# Substitutions in a nanobody against a RelE/ParE family toxin

The target was a type II toxin-antitoxin system RelE/ParE family toxin from Methanomicrobiales.

Target sequence: MGLYEILVKAGAEKDITRLPYDVVPRILKKIEALSETPIPHGARKVSGTESLYRIRAGDYRIIYEVSHERRQITIVYVRHRHSAYRRL

Starting nanobody, numbered sequentially along the chain: QVQLQESGGGLVQPGGSLRLSCAASGFTFEPRWMSWVRQAPGEGREWVSSIMPSLGRPYYDDSVKGRFTIARDNVKNTLYLLMDSLKSDDTAVYYCTTFLRDPELDLFRLVWGQGTQVTVSS

Predicted structure:
Amino acid sequence: MGLYEILVKAGAEKDITRLPYDVVPRILKKIEALSETPIPHGARKVSGTESLYRIRAGDYRIIYEVSHERRQITIVYVRHRHSAYRRL
Amino acid sequence: QVQLQESGGGLVQPGGSLRLSCAASGFTFEPRWMSWVRQAPGEGREWVSSIMPSLGRPYYDDSVKGRFTIARDNVKNTLYLLMDSLKSDDTAVYYCTTFLRDPELDLFRLVWGQGTQVTVSS
């Protein structure tokens, strides 16, 4: 199975640039791994949606959309777990 | 058309050094996060290091911290990975990647180079 294309919304890219220094490597690793495994162990489907998922990286969550038809993953935002709910 | 071309790979003994280069051309988008990612035989791809041009601060995976240095030459539009104290576990194909902003779609796209082989063997 070929790799999924990774897209990042402008807001999510901004979120990554604002993360604490020691968190950034964990986030980038998780995002890169999605290209091979779009729904890894520990991923949770966002309730009430067809295609949104979340994964954890420490105290942060990565919210992303999967399109199997287009073989694309779109990173929607990266937020601290207590603040992520306001985007959904 | 955006193209990324890696070079500088090769065969080296443990403890040796290499400098990888990634030449970028054909940009119609602004590059953001620039990264090195590697893939060892039979393994998945592993993030190695990143730099964000506007921040200038490099990021490293713990397994390479202190041994590898990521650098960008803005004049040549080239990304480098300086690798010192190489170990057999560093054997992999090394890819250059970047997130390019597409202002029409308000998105960034991850683009990849073709890779360059690094082999560390005694």

Every structure and binding outcome described here came from computation rather than experiment.

Step 1. With Met52 to Leu and Arg57 to Asn, both in CDR2, the predicted binding outlook was negative. Met52 had rested against the target's Thr17, and Arg57 against its Tyr21. Leucine only grazed target Val24, and asparagine held no lasting contact. Losing both contacts at once may have mattered, but neither substitution could be blamed alone. The starting design remained the incumbent.

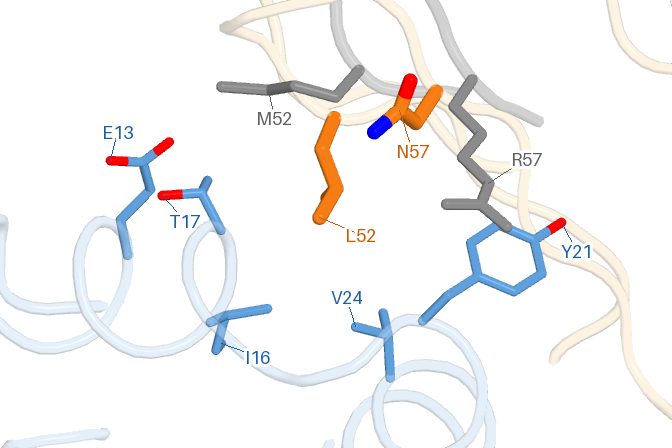
Met52 to Leu and Arg57 to Asn, with old side chains gray, new ones orange, and target residues, including Thr17, Tyr21 and Val24, blue. Here and below, any dashes link polar atoms that lie close in one sampled model; the text goes by what most predictions agree on, which may be fewer bonds.

Step 2. Next to the incumbent, the Arg32 to Ser variant was predicted to bind better. This CDR1 arginine had formed a salt bridge with Glu13 on a target helix, whereas serine sat against Glu13 and hydrogen-bonded to it. The neighboring binder Trp33 lost its packing against Glu13 but gained a hydrogen bond to target Thr17. A smaller side chain may have let the loop settle more comfortably. Ser32 was carried forward.

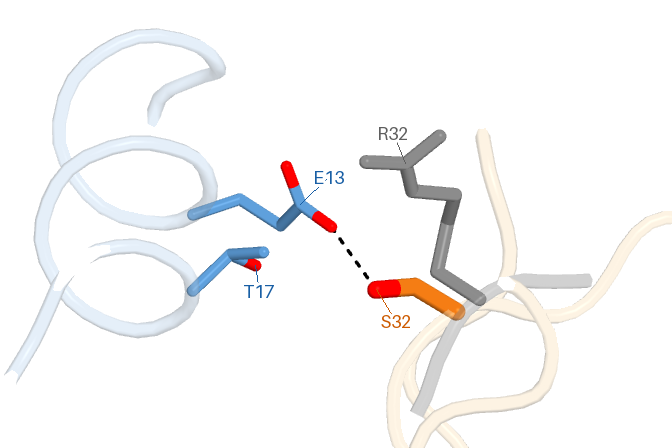
Arg32 to Ser, with target Glu13 and Thr17.

Step 3. With Ser32 to Arg and Leu100 to Val, predicted affinity came out far behind the incumbent's. The salt bridge to target Glu13 returned, and binder Trp33 lost its hydrogen bond to target Thr17. Neither residue at CDR3 position 100 made steady contact. Undoing step 2 probably contributed, but the contacts did not explain so large a drop. Both substitutions were discarded.

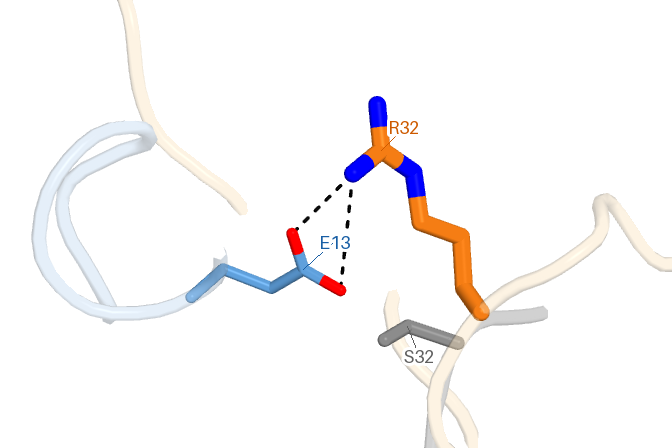
Ser32 to Arg, with target Glu13.

Step 4. Following Trp33 to Leu and Arg57 to Val, the modelled complex was less stable. The tryptophan had spanned target Ile16, Thr17, Val24 and Leu28. Leucine reached only Leu28 and could not supply the hydrogen bond to Thr17, where binder Met52 took over packing from Leu55. Because Val57 still met target Tyr21, losing the broad indole ring seemed the likelier cause, though it was not tested alone. The incumbent stayed.

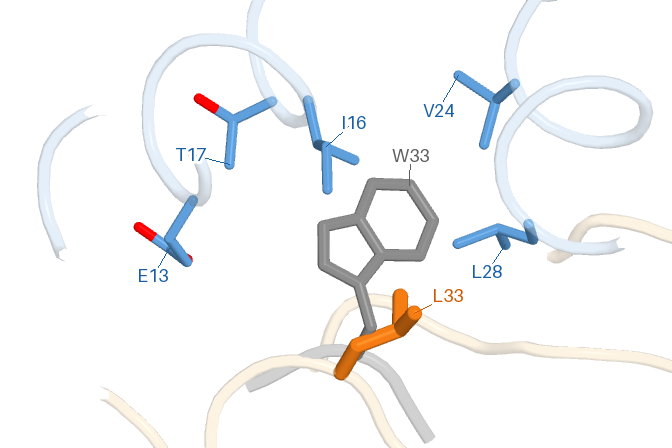
Trp33 to Leu, with target Glu13, Ile16, Thr17, Val24 and Leu28.

Step 5. Once Phe99 to Trp and Leu110 to Thr were introduced in CDR3, the nanobody was predicted to bind more tightly. Phe99 had touched only target Val8, while tryptophan also reached Glu13, Ile16 and Leu28, linking the target's strand and helices. Thr110 hydrogen-bonded to the backbone of target Ile6, as leucine had, but lost the packing there. Binder Met52 and Trp112 gained contact with target Thr17 and Glu32 respectively, and binder Arg45 lost a hydrogen bond to target Glu36. The larger ring plausibly covered a mostly nonpolar patch better, but the gain belonged to the pair, and both were kept.

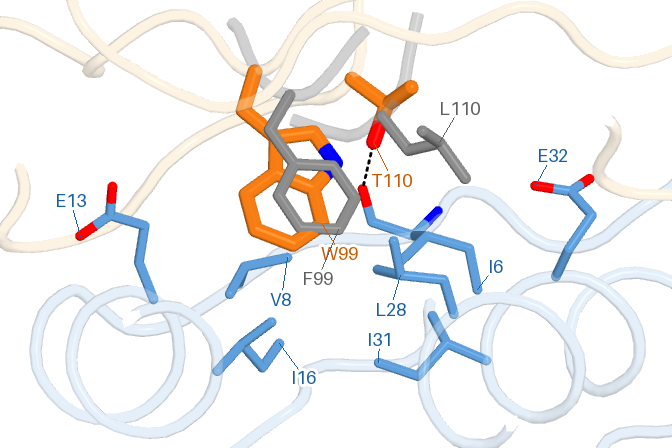
Phe99 to Trp and Leu110 to Thr, with target residues including Ile6, Val8, Glu13, Ile16 and Leu28.

Step 6. For Ser32 to Asn with Met52 to Asn, the computed outlook was neutral. The serine's hydrogen bond to target Glu13 disappeared, as did the packing of binder Met52 and Leu55 against target Thr17. Perhaps in compensation, binder Trp33 hydrogen-bonded to Glu13 and framework Trp47 met target Glu32. Neither substitution was kept.

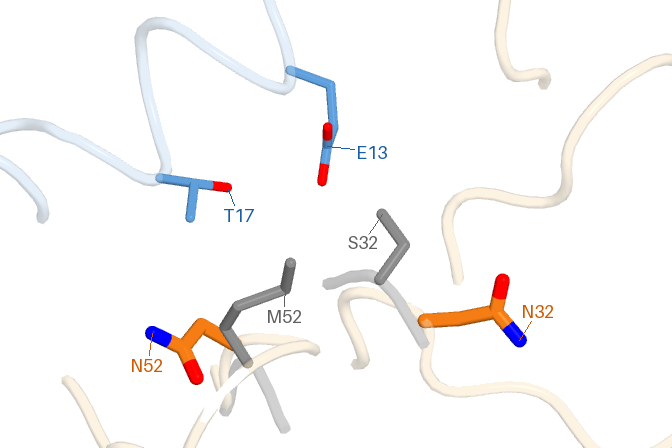
Ser32 to Asn and Met52 to Asn, with target Glu13 and Thr17.

Step 7. The Arg57 to Asn variant was predicted to bind about as well as the incumbent, which stayed. Arginine had lain against target Tyr21, and asparagine merely brushed it. This substitution from step 1 thus carried no evident cost alone, at least in the newer background.

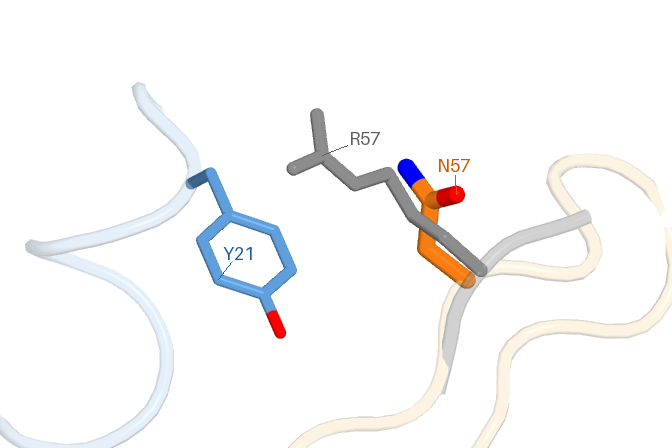
Arg57 to Asn, with target Tyr21.

Step 8. The computed affinity of the Leu107 to Ile variant came out even with the incumbent's. This CDR3 leucine had skimmed target Leu7 through Ala10, and isoleucine settled against Leu7. Losses elsewhere may have offset that, as binder Arg109 left Leu7, binder Leu55 left target Thr17, and binder Pro58 lost its backbone hydrogen bond to target Tyr21. Leucine was retained.

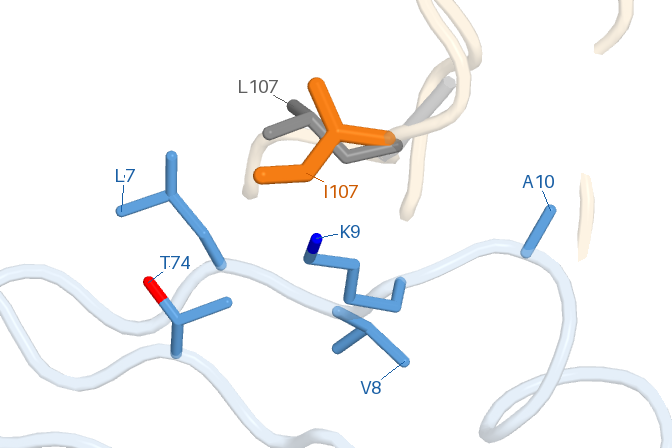
Leu107 to Ile, with target residues including Leu7, Val8, Lys9 and Ala10.

Step 9. Following Asp106 to Gly, the modelled complex was about equally stable. The aspartate's main chain had hydrogen-bonded to that of target Ala10, which glycine scarcely touched. That CDR3 bond appeared dispensable, but the incumbent stood.

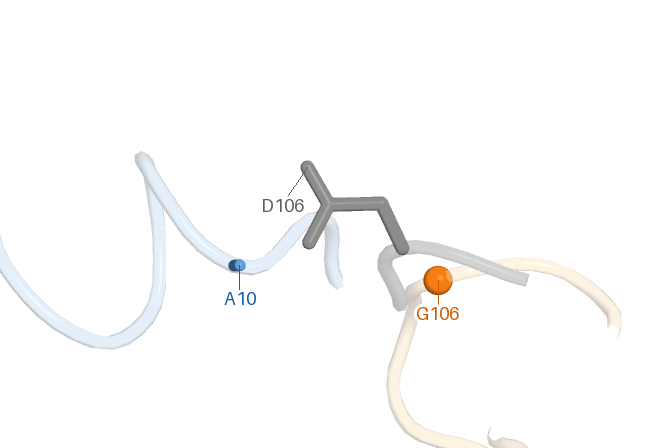
Asp106 to Gly, with target Ala10.

Step 10. Once Leu55 to Ser was introduced, predicted binding became neither tighter nor weaker. The short polar side chain gave up leucine's contact with target Thr17, and binder Pro58 lost its hydrogen bond to target Tyr21. Neither contact seemed to bear much weight, and serine was not adopted.

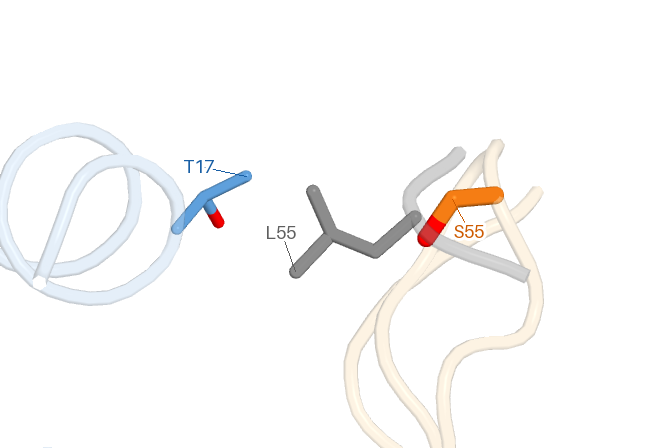
Leu55 to Ser, with target Thr17.

Step 11. For Arg57 to Phe, the predicted outlook was neutral. The ring lay against target Tyr21 as arginine had, and binder Ser32 added packing against target Glu13. An aromatic partner for the tyrosine apparently offered no advantage over a charged one, so arginine stayed.

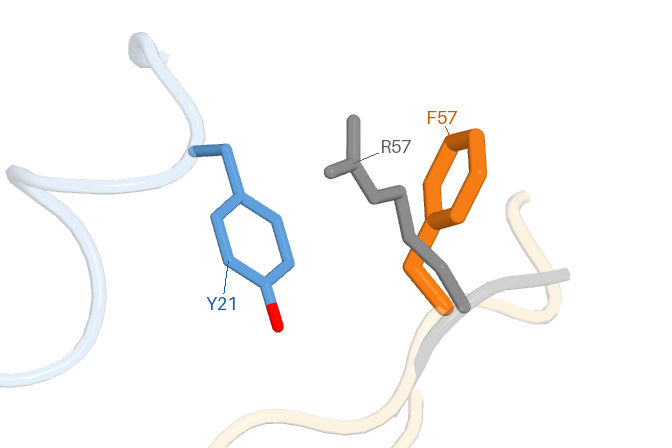
Arg57 to Phe, with target Tyr21.

Step 12. Next to the incumbent, the Tyr59 to Phe variant was expected to bind about equally well. Both CDR2 rings covered target Tyr21, Val24 and Pro25, suggesting that the hydroxyl added little on this hydrophobic surface. The incumbent was unchanged.

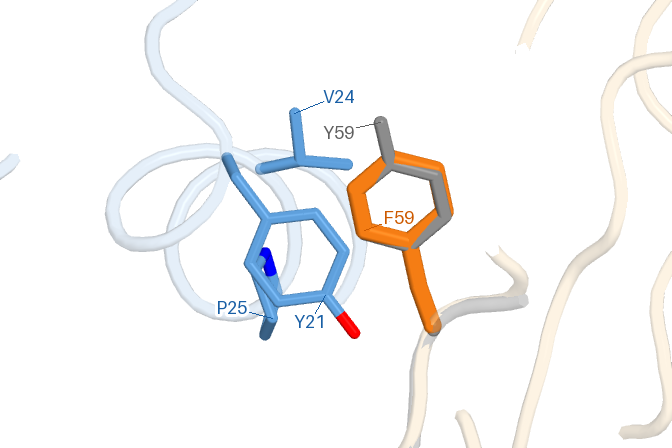
Tyr59 to Phe, with target Tyr21, Val24 and Pro25.

Step 13. With Met52 to Leu and Leu55 to Gly, predicted affinity came out level with the incumbent's. Both original side chains had touched target Thr17. Leu52 maintained that contact and Gly55 did not, while binder Ser32 gained packing against target Glu13. Bulk at position 55 again looked optional, and the pair was set aside.

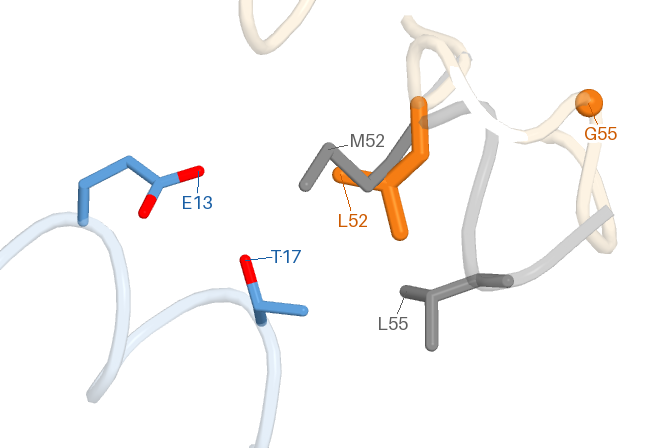
Met52 to Leu and Leu55 to Gly, with target Glu13 and Thr17.

Step 14. Following Met52 to Phe and Pro103 to Asp, the computed stability of the complex was about the same. Phe52 preserved the contact with target Thr17, and binder position 103 had no steady partner before or after. Thr17 lost its hydrogen bond with binder Trp33 and its contact with Leu55, perhaps balanced by new packing of binder Ser32 and Trp47 against target Glu13 and Glu32 respectively. Neither substitution was carried forward.

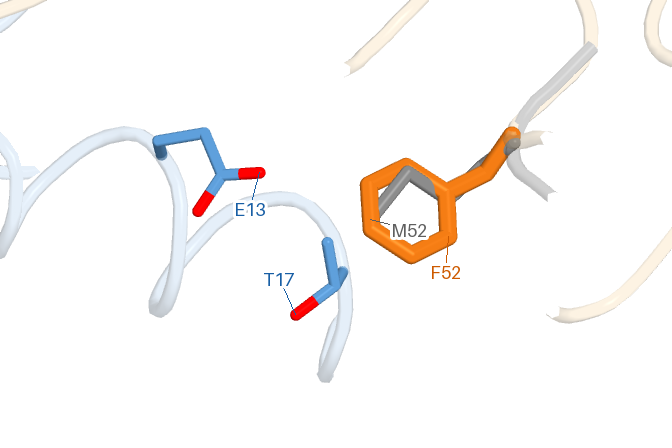
Met52 to Phe, with target Glu13 and Thr17.

Step 15. Once Leu107 to Val was introduced, the nanobody was predicted to bind neither more nor less tightly. Valine traded leucine's glancing contacts along the target strand for firmer contact with target Lys9. As with isoleucine, closer packing here brought no evident benefit, and leucine stayed.

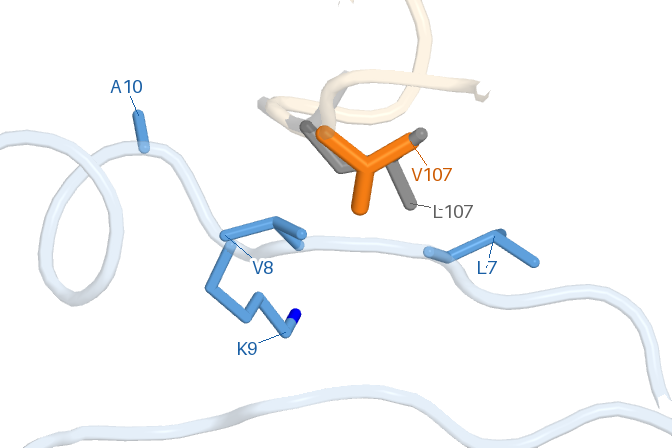
Leu107 to Val, with target Leu7, Val8, Lys9 and Ala10.

Step 16. For Ser32 to Asp, the modelled binding outlook was neutral. Aspartate lost serine's hydrogen bond and placed a negative charge against the target's negative Glu13. Binder Arg45 gained contact with target Glu32, while binder Met52 left target Thr17. The contacts did not explain why the like charges were tolerated. Serine was retained.

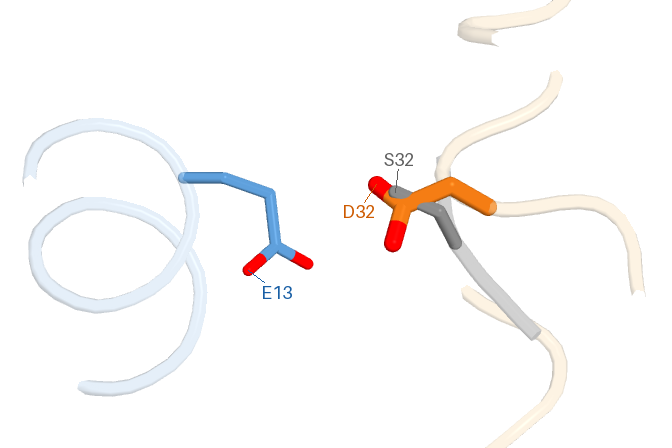
Ser32 to Asp, with target Glu13.

Step 17. The Ser54 to Gln variant was predicted to bind about as well as the incumbent. Serine had only grazed target Thr17, and the longer glutamine found no steady partner, suggesting a peripheral position. Binder Ser32 gained packing against target Glu13, and binder Met52 lost contact with Thr17. Glutamine was not kept.

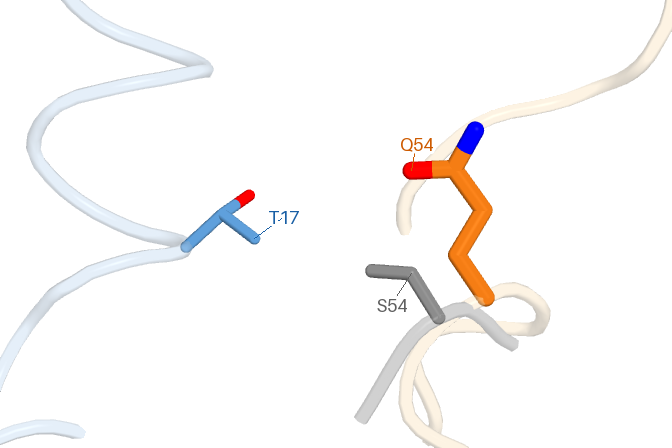
Ser54 to Gln, with target Thr17.

Step 18. With Arg57 to Lys and Asp106 to Thr, computed affinity came out even, and the incumbent stood. Lysine touched target Tyr21 more lightly than arginine had. Threonine preserved the hydrogen bond to target Ala10, which joined the two backbones and did not need aspartate's side chain.

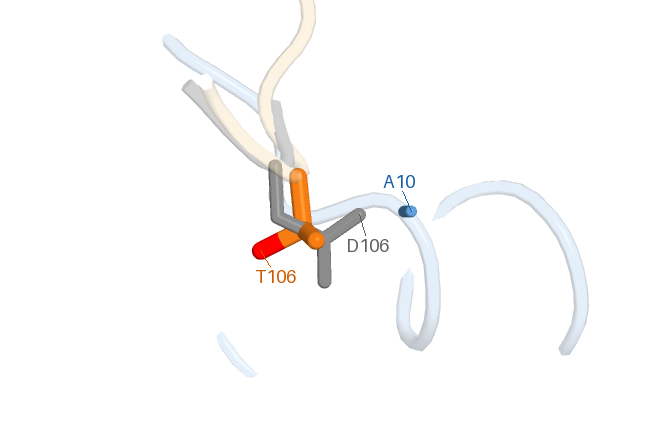
Asp106 to Thr, with target Ala10.

The best design emerged at step 5, carried Arg32 to Ser, Phe99 to Trp and Leu110 to Thr, and was predicted to bind far better than the starting nanobody.

Final sequence: QVQLQESGGGLVQPGGSLRLSCAASGFTFEPSWMSWVRQAPGEGREWVSSIMPSLGRPYYDDSVKGRFTIARDNVKNTLYLLMDSLKSDDTAVYYCTTWLRDPELDLFRTVWGQGTQVTVSS

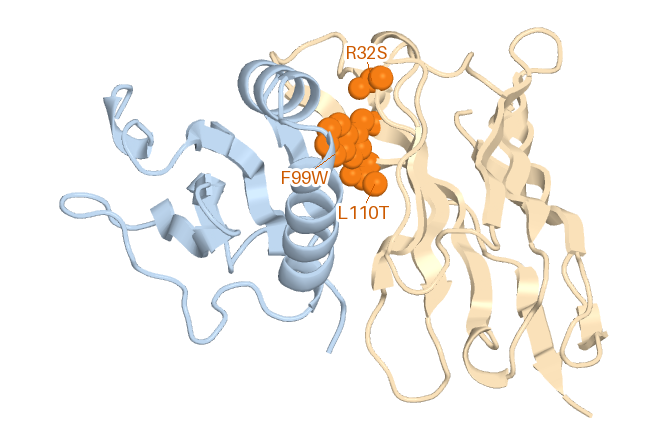
The whole final complex, with the target pale blue, the binder pale orange and the side chains that differ from the start as orange spheres.

Against this target, the predictions favored designs with tryptophan at binder positions 33 and 99, covering the patch around target Val8, Ile16, Val24 and Leu28, together with threonine at 110. The evidence for all three came from paired substitutions. At binder position 32, they favored a compact polar residue beside target Glu13, with asparagine and aspartate tolerated in place of serine.

The modelled interface also included hydrogen bonds from binder Phe108 and Thr110 to the target strand's backbone, aromatic packing by binder Trp47 and Tyr59, and salt bridges from binder Asp61 and Arg109 to target Lys29 and Glu5 respectively, though most of these went untested. Binder positions 52, 54, 55, 57, 106 and 107 accepted varied side chains in the final background without predicted gain. The predictions argued against arginine at 32 despite its salt bridge, and suggested caution in shrinking Trp33 or giving up the contacts at 52 and 57 together.